# Mutating a nanobody against a multiubiquitin domain-containing protein

The nanobody covers a helix near the N-terminus of its target, together with the extended chain leading into that helix and several neighboring loops. This surface mixes exposed hydrophobic side chains with acidic and basic ones. The target is a multiubiquitin domain-containing protein from Aetokthonos hydrillicola, and the sequence used may be just one domain of it.

Target sequence: MINRELPTDKADNFTEAIREEILDEIADLEEYARQGKQPPLCRGYRIRINGERYVVHTPFPTGREILQIANLNPPENYTLRLKATGQQPRKVELNEKVDLRHPGIEKFKALPRDQQEG

Starting nanobody: EVQLVESGGGLVQPGGSLRLSCAASGSISSRIPKAWYRQAPGKGRELVAGITTGGRTAYADSVKGRFTISRDNAKNTLYLQMNSLRPEDTAVYYCAFIQILNMNLEADTYWGQGTLVTVSS

In silico complex, binder last:
Amino acid sequence: MINRELPTDKADNFTEAIREEILDEIADLEEYARQGKQPPLCRGYRIRINGERYVVHTPFPTGREILQIANLNPPENYTLRLKATGQQPRKVELNEKVDLRHPGIEKFKALPRDQQEG
Amino acid sequence: EVQLVESGGGLVQPGGSLRLSCAASGSISSRIPKAWYRQAPGKGRELVAGITTGGRTAYADSVKGRFTISRDNAKNTLYLQMNSLRPEDTAVYYCAFIQILNMNLEADTYWGQGTLVTVSS
């Protein structure tokens, strides 16, 4: 039941209202987490993966896409974890869509499969 | 897995009212655009009403003043209040939760299975 396009028969007032709510800026996820605020829909999102910063141009990347942006290939060789404010890091599956606008997202950590961080 | 469950359809006389509900379950953001579409027999699916992340609403001309879209983000639920119903409102009504993926408005759209509204004497 997933379609990659807007329902297209009406590129009218609703579609335009959606477009007008997208801010032409890059939201820094760590900064929004520090402020306790939800990021708006933006041109892109700055995230931290293994200490380095990357810009993602979708609010809903998959775990696979996050690993690919960090040049961690093939993604199947890595585990990905998401750290959110006040929570223990959780695993992100390769086909899981991550909502980057969820409040509290601080960083991601990726490790080769079969490695442990501590 | 994401599931949208519609309810509230049925048979109603002209001039009557119905309230449709669409509850989302599974891992899907509550703060995304959502909309009601409808499809009458032999016709294409058309937008009835939409509500953006920021709460702006849009309506098809044919339903303005009679239908009201609303949402409850805490329950991840979308509503359509339909008043002054007419025979031409007869259709299968579908809810849509629209995950905008980028500035080009590519989206992963999740659809319900539809609920039938029949307006007849």

All structures here are computed, and each mutation's effect is inferred from those predictions rather than measured. Numbering is sequential along each chain and follows no antibody scheme. Mutations are always in the binder, and target residues are labelled as such.

At the start, the binder's CDR1 and CDR2 loops and its framework gather around target Phe14, Ile18 and Glu21 on the helix. CDR3 reaches from the helix to target Arg4, Phe60 and Lys97. Each mutant is made from the current lead and compared with it, beginning with the starting nanobody.

## p.Leu101Phe/p.Leu105Glu

This mutant is predicted to destabilize the complex severely. In CDR3, Leu101 lies against target Phe60 and makes a backbone hydrogen bond to target Thr58, while Leu105 rests on target Leu6 and Arg19. The mutant has no reliable pose. A charge may suit the leucine's contacts poorly, but the added ring could also be responsible.

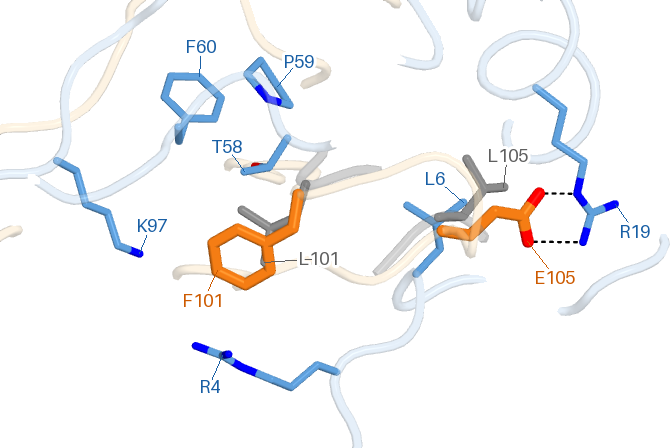
The p.Leu101Phe/p.Leu105Glu sites near target Leu6, Arg19, Thr58 and Phe60, with old side chains gray, new ones orange and target residues blue. These views use one predicted model apiece and draw its polar contacts as dashes; the text counts only contacts that most of the models share.

## p.Arg56Asn/p.Leu101Ile/p.Asp108Arg

The result is a predicted loss, and the binder cannot be placed with confidence. In the lead, CDR2 Arg56 forms a salt bridge with target Glu20, and CDR3 Asp108 pairs with target Arg4 and Lys97. Reversing the charge at 108 plausibly brings repulsion, though it cannot be separated from the shortened side chain at 56 or the reshaped one at 101.

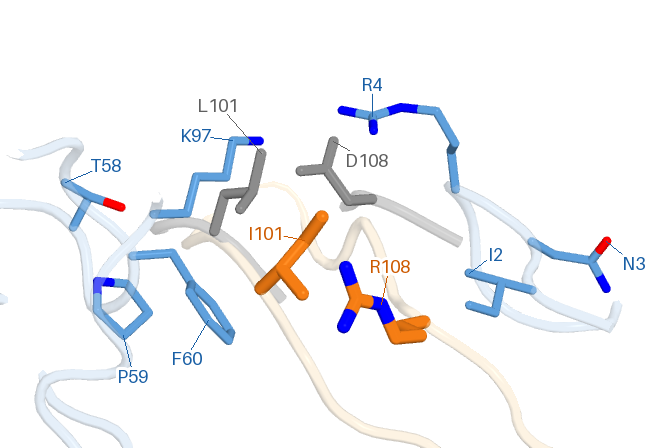
The p.Leu101Ile and p.Asp108Arg sites with target Arg4, Thr58, Phe60 and Lys97.

## p.Ile32Lys/p.Ala58Tyr

Binding is predicted to weaken sharply. CDR1 Ile32 sits on target Phe60, and CDR2 Ala58 fits against target Asn13 and Phe14. No dependable pose emerges, so a charge beside one aromatic ring and crowding beside the other are both only possible causes.

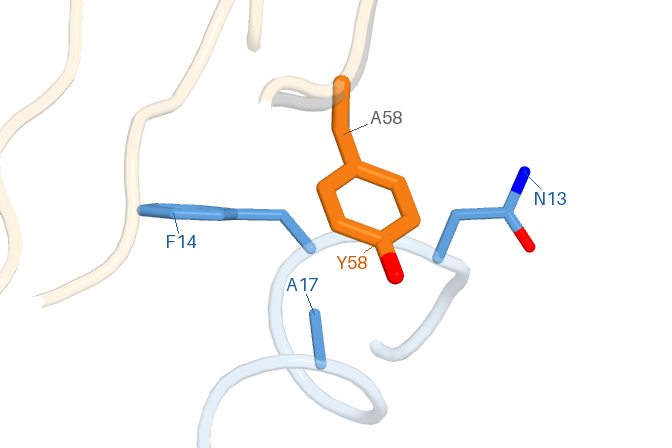
The p.Ala58Tyr site by target Asn13, Phe14 and Ala17, with the mutant laid onto the earlier design's pose.

## p.Lys34Ser/p.Gly50Ile

A large predicted loss follows, with no convincing pose. CDR1 Lys34 and CDR2 Gly50 only graze target Phe14, so lost contacts explain little. Isoleucine may not fit where glycine leaves room, or the pair may disturb the nanobody's own structure.

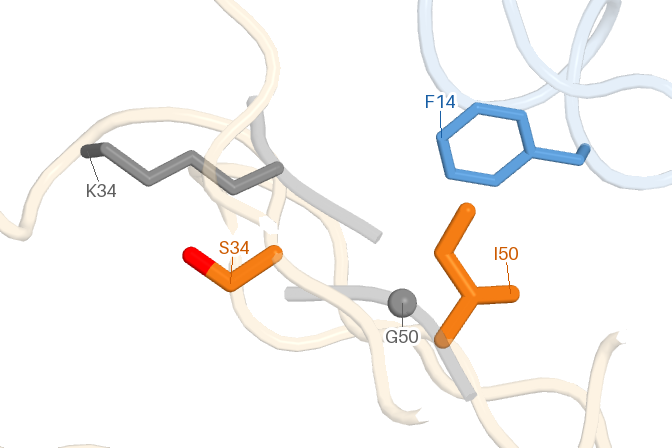
The p.Lys34Ser/p.Gly50Ile sites beside target Phe14.

## p.Arg31Gln/p.Gln99Glu

This pair is predicted to stabilize the complex, and the mutant becomes the current lead. In CDR1, Gln31 gives up the arginine's hydrogen bond and packing with target Gln38 but keeps the backbone hydrogen bond to target Arg101. In CDR3, Glu99 stays against target Phe60 and adds a salt bridge to target Lys97. Both mutations make the binder more negative near basic target residues, which may account for the gain.

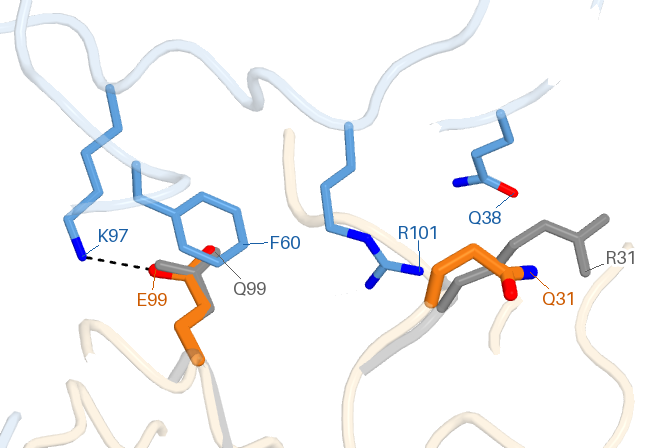
The p.Arg31Gln/p.Gln99Glu sites with target Gln38, Phe60, Lys97 and Arg101.

## p.Ser29Gly/p.Met103Trp/p.Thr109Phe

The three together give a predicted gain and are carried forward. In CDR3, Met103 touches target Ile22 and Arg43. Trp103 keeps both, spreads onto target Arg19, Leu23 and Asp24, and makes a backbone hydrogen bond to that Arg19. Phe109 retains the main-chain hydrogen bond with target Asn3 and adds packing on target Glu5.

In CDR1, Gly29 gives up the serine's hydrogen bond to target Asp99. Binder Ile32, Leu105 and Ala107 also lose contacts with target Phe60, Leu6 and Arg4, respectively. The broader aromatic packing presumably outweighs these costs, though no single mutation can take the credit.

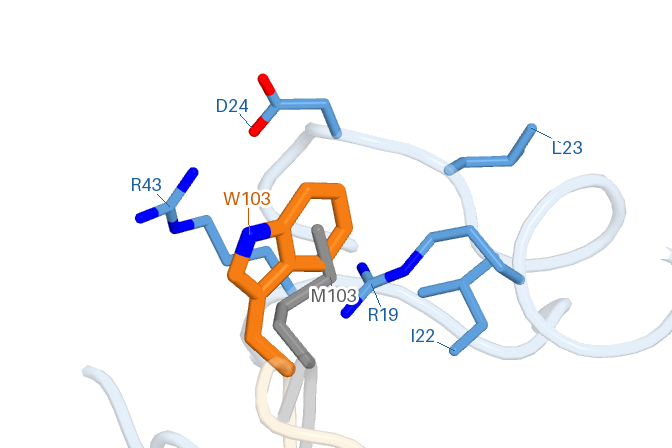
The p.Met103Trp site among target Arg19, Ile22, Leu23, Asp24 and Arg43.

## p.Pro33Thr/p.Leu105Ala

The complex is predicted to be much less stable, and its geometry becomes uncertain. In the current lead, CDR1 Pro33 rests on target Phe14 and Ile18, and CDR3 Leu105 on target Pro7 and Arg19. The mutations reduce nonpolar surface on the helix, and removing proline may also loosen CDR1.

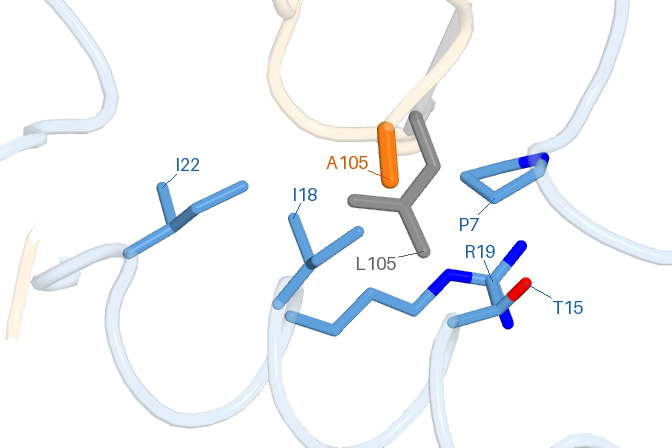
The p.Leu105Ala site near target Pro7, Ile18, Arg19 and Ile22.

## p.Gly54Phe/p.Trp103Ser

This mutant is predicted to weaken binding greatly. In CDR2, Phe54 keeps the backbone hydrogen bond to target Glu21 and adds packing on target Glu21, Glu25 and Pro40. Ser103, however, abandons the tryptophan's whole patch and just brushes target Leu41. That loss is the likelier cause, and gains elsewhere, including a salt bridge from binder Arg45 to target Glu5, do not compensate.

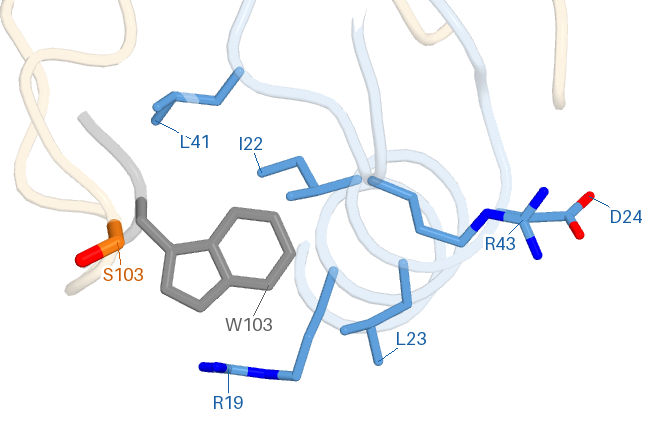
The p.Trp103Ser site with target Arg19, Ile22, Leu23, Asp24, Leu41 and Arg43.

## p.Gly54Val/p.Arg56Gly/p.Tyr110Phe

Binding is predicted to strengthen, making this mutant the current lead. Val54 adds side-chain contact with target Glu21 while preserving the backbone hydrogen bond, and binder Gln31 now lies against target Gln38. Gly56 gives up the arginine's contacts with target Ala17 and Glu20. In CDR3, Phe110 stays on target Ile2 but lacks the hydroxyl that bonded to target Lys97. Those polar links appear dispensable here, although the source of the gain is unresolved.

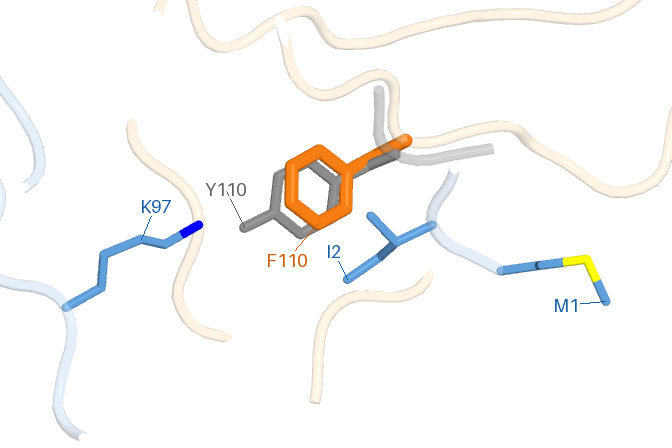
The p.Tyr110Phe site with target Met1, Ile2 and Lys97.

## p.Thr53Ser/p.Ala58Asn

These CDR2 mutations are predicted to destabilize the complex. Ser53 hydrogen-bonds to target Arg101, which threonine hardly reaches, and Asn58 contacts target Asn13 and Phe14 just as alanine does. The local contacts do not explain the loss, though farther away binder Asp108 loses its salt bridge with target Arg4.

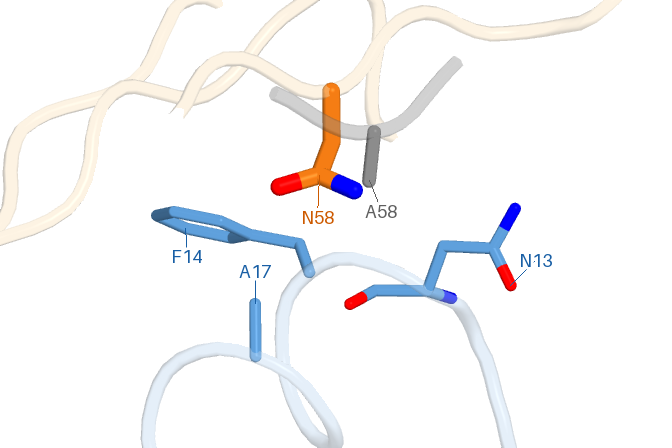
The p.Ala58Asn site beside target Asn13, Phe14 and Ala17.

## p.Val54Leu/p.Trp103Arg/p.Phe110Tyr

The predicted loss is large. Leu54 reproduces the valine's contacts, and Tyr110 trades packing on target Ile2 for a hydrogen bond to target Lys97. Arg103 forms a salt bridge with target Asp24, but it sits against the like charge of target Arg43 and leaves target Arg19, Ile22 and Leu23. A single ion pair seems a poor substitute for a broad, uncharged side chain here.

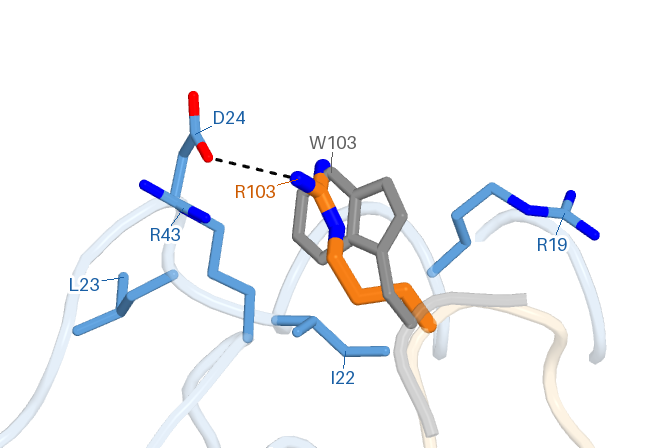
The p.Trp103Arg site among target Arg19, Ile22, Leu23, Asp24 and Arg43.

## p.Thr53Asn/p.Gly56Val/p.Phe109Leu

Predicted stability is essentially unchanged, so the current lead stays. Asn53 hydrogen-bonds to target Glu21 and Arg101 and touches target Leu41, while Val56 only skims the helix. Leu109 meets target Leu6 in place of target Asn3 and Glu5. Elsewhere, binder Ser30 gains hydrogen bonds to target Asp99 and Arg101, but binder Gln31 leaves target Gln38 and binder Asp108 loses target Lys97. The exchanges appear to cancel.

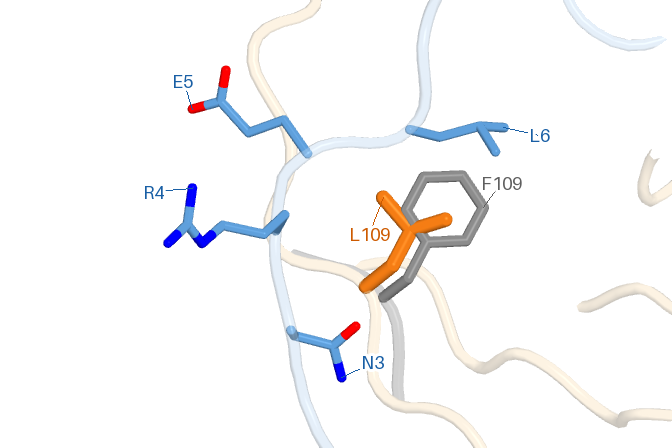
The p.Phe109Leu site along target Asn3, Arg4, Glu5 and Leu6.

## p.Lys34Gly/p.Trp103Ser/p.Leu105Tyr

Binding is predicted to be far weaker, and no trustworthy pose remains. Serine again removes the tryptophan's broad surface, this time while the neighboring Leu105, which rests on target Arg19, is enlarged. Lys34 makes little target contact, but a glycine there could make the binder's backbone too flexible.

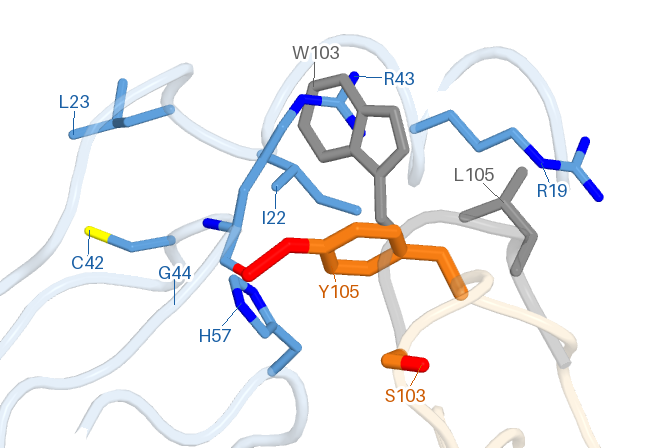
The p.Trp103Ser and p.Leu105Tyr sites near target Arg19, Ile22, Leu23 and Arg43.

## p.Thr52Arg/p.Ala58Phe/p.Ile98Met

This combination is predicted to destabilize the complex heavily. CDR2 Thr52, CDR2 Ala58 and CDR3 Ile98 all contact target Phe14, and the threonine also hydrogen-bonds to target Glu21. Longer or bulkier side chains may overfill this closely fitted site, but the pose is too uncertain to show it.

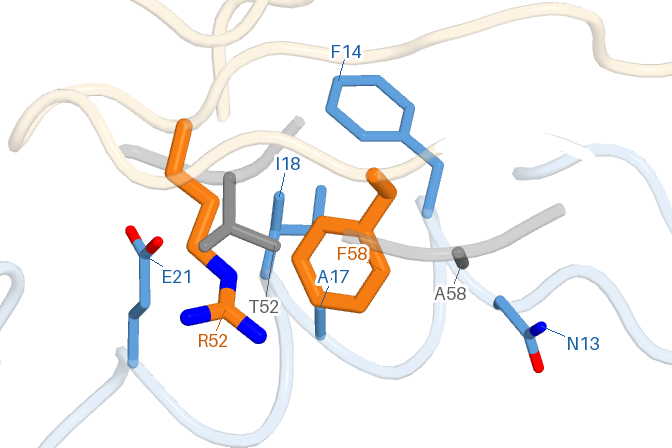
The p.Thr52Arg and p.Ala58Phe sites facing target Asn13, Phe14, Ala17 and Glu21.

## p.Leu105Glu/p.Asp108Pro

A steep predicted loss results, without a credible pose. Glu105 could in principle pair with target Arg19, but the leucine it replaces may serve better as a nonpolar support. Pro108 cannot make the aspartate's salt bridges to target Arg4 and Lys97, and it also constrains the CDR3 backbone.

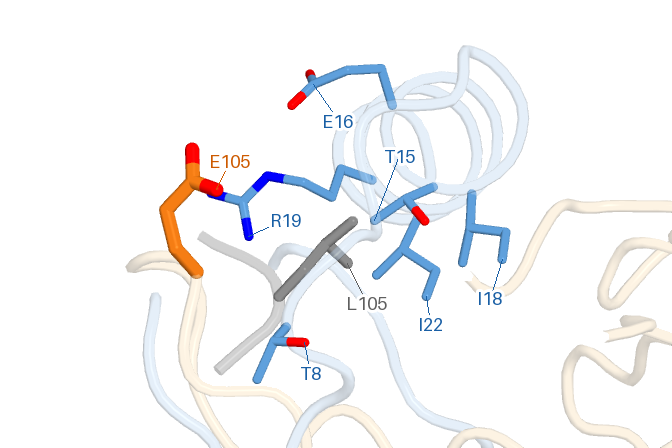
The p.Leu105Glu site near target Thr15, Glu16, Ile18, Arg19 and Ile22.

## p.Ala35Phe/p.Gly56Glu/p.Tyr59Leu

The mutant is predicted to weaken binding substantially, and its pose shifts. CDR1 Ala35 rests on target Phe14, whereas Phe35 meets target Ile18 instead. In CDR2, neither Glu56 nor Leu59 holds a steady contact. Binder Gln31, Pro33 and Thr52 lose their packing on target Gln38, Ile18 and Ala17, respectively, suggesting that the larger residue at 35 pushes the binder out of position.

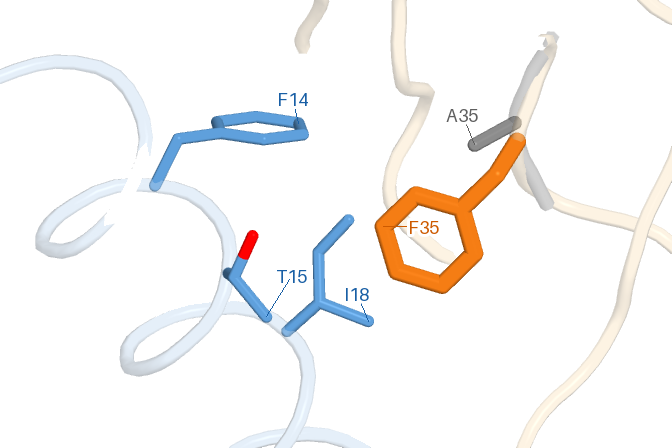
The p.Ala35Phe site by target Phe14, Thr15 and Ile18, with the old binder laid onto the new pose.

## p.Val54Phe/p.Asp108Arg/p.Phe109Ser

Here the prediction is a major loss, with a displaced binder. Phe54 extends to target Glu25 and Pro40. Arg108 lies on target Ile2 with neither of the aspartate's salt bridges, and Ser109 loses the main-chain bond to target Asn3 and the packing on target Glu5. Binder Glu99 also leaves target Phe60 and Lys97. Some new packing appears elsewhere, but it apparently cannot replace the charge pairing around CDR3.

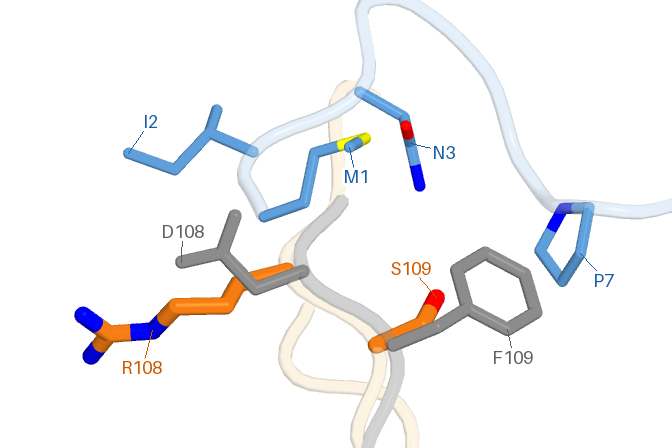
The p.Asp108Arg and p.Phe109Ser sites near target Met1, Ile2, Asn3 and Pro7, with the old binder laid onto the new pose.

## p.Gly50Ile/p.Ile100Val/p.Phe109Asp

Predicted stability falls sharply, and the pose is unresolved. Isoleucine at 50 may again crowd target Phe14. Valine shortens CDR3 Ile100, which bridges target Ile18 and Leu41, and Asp109 would put a negative charge where the phenylalanine lies against target Glu5. Any of the three could contribute.

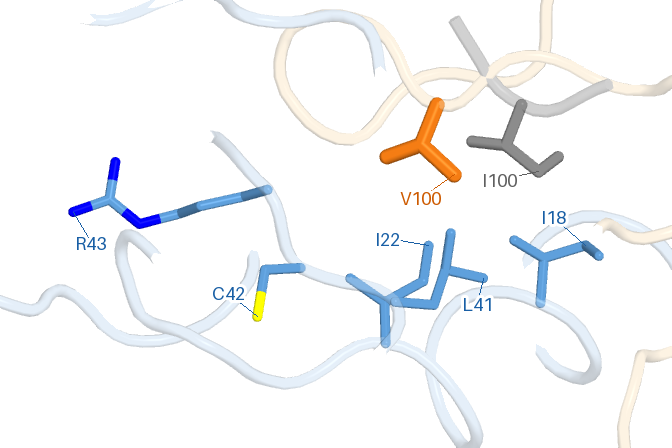
The p.Ile100Val site near target Ile18, Ile22, Leu41 and Arg43.

## p.Ala35Tyr/p.Asn104Tyr

The two tyrosines are predicted to destabilize the complex greatly, leaving no reliable pose. CDR3 Asn104 has no lasting target contact to lose, while Ala35 sits directly against target Phe14. Taken with the phenylalanine mutant at 35, this suggests too little room for a ring, although neither substitution is tested alone.

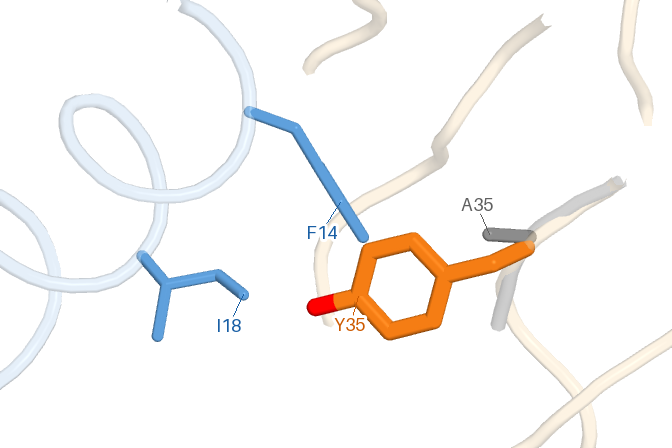
The p.Ala35Tyr site by target Phe14 and Ile18, with the mutant laid onto the earlier design's pose.

## The resulting design

The best design overall carries p.Ser29Gly/p.Arg31Gln/p.Gly54Val/p.Arg56Gly/p.Gln99Glu/p.Met103Trp/p.Thr109Phe/p.Tyr110Phe. It is predicted to bind far better than the starting nanobody, and its interface is modelled with confidence.

Final nanobody: EVQLVESGGGLVQPGGSLRLSCAASGSIGSQIPKAWYRQAPGKGRELVAGITTVGGTAYADSVKGRFTISRDNAKNTLYLQMNSLRPEDTAVYYCAFIEILNWNLEADFFWGQGTLVTVSS

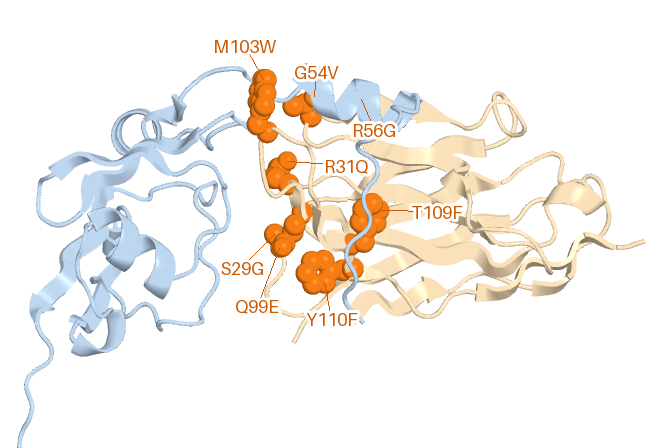
The whole final complex, with the target pale blue, the binder pale orange and side chains that differ from the start as orange spheres.

## What this target wants from a binder

Because every mutant combines several mutations, these preferences are inferences. The predictions favor a close fit around target Phe14 and Ile18. Binder positions 35, 50 and 58 do best with alanine or glycine, supported by the packing of Pro33, Leu47, Ile98 and Ile100. Binder Thr52 and Val54 hold target Glu21 through hydrogen bonds and compact side-chain contacts.

At the far end of the helix, the predictions favor a broad, uncharged aromatic at binder position 103, where tryptophan spans target Arg19, Ile22, Leu23, Asp24 and Arg43, with leucine nearby at 105. They also favor acids at binder positions 99 and 108, the first facing target Lys97 and the second both that lysine and target Arg4. Binder Phe109 and Phe110 suit the target's N-terminal segment, though a mutant with leucine at 109 fares about as well. Binder positions 29 and 56 need no side-chain contact in the best design.

The predictions disfavor bulk around target Phe14, serine or arginine at binder position 103, replacing the leucine at 105, and losing the acid at 108. An extra hydrogen bond or salt bridge is not enough for a predicted gain when it comes at the expense of that packing or charge pairing.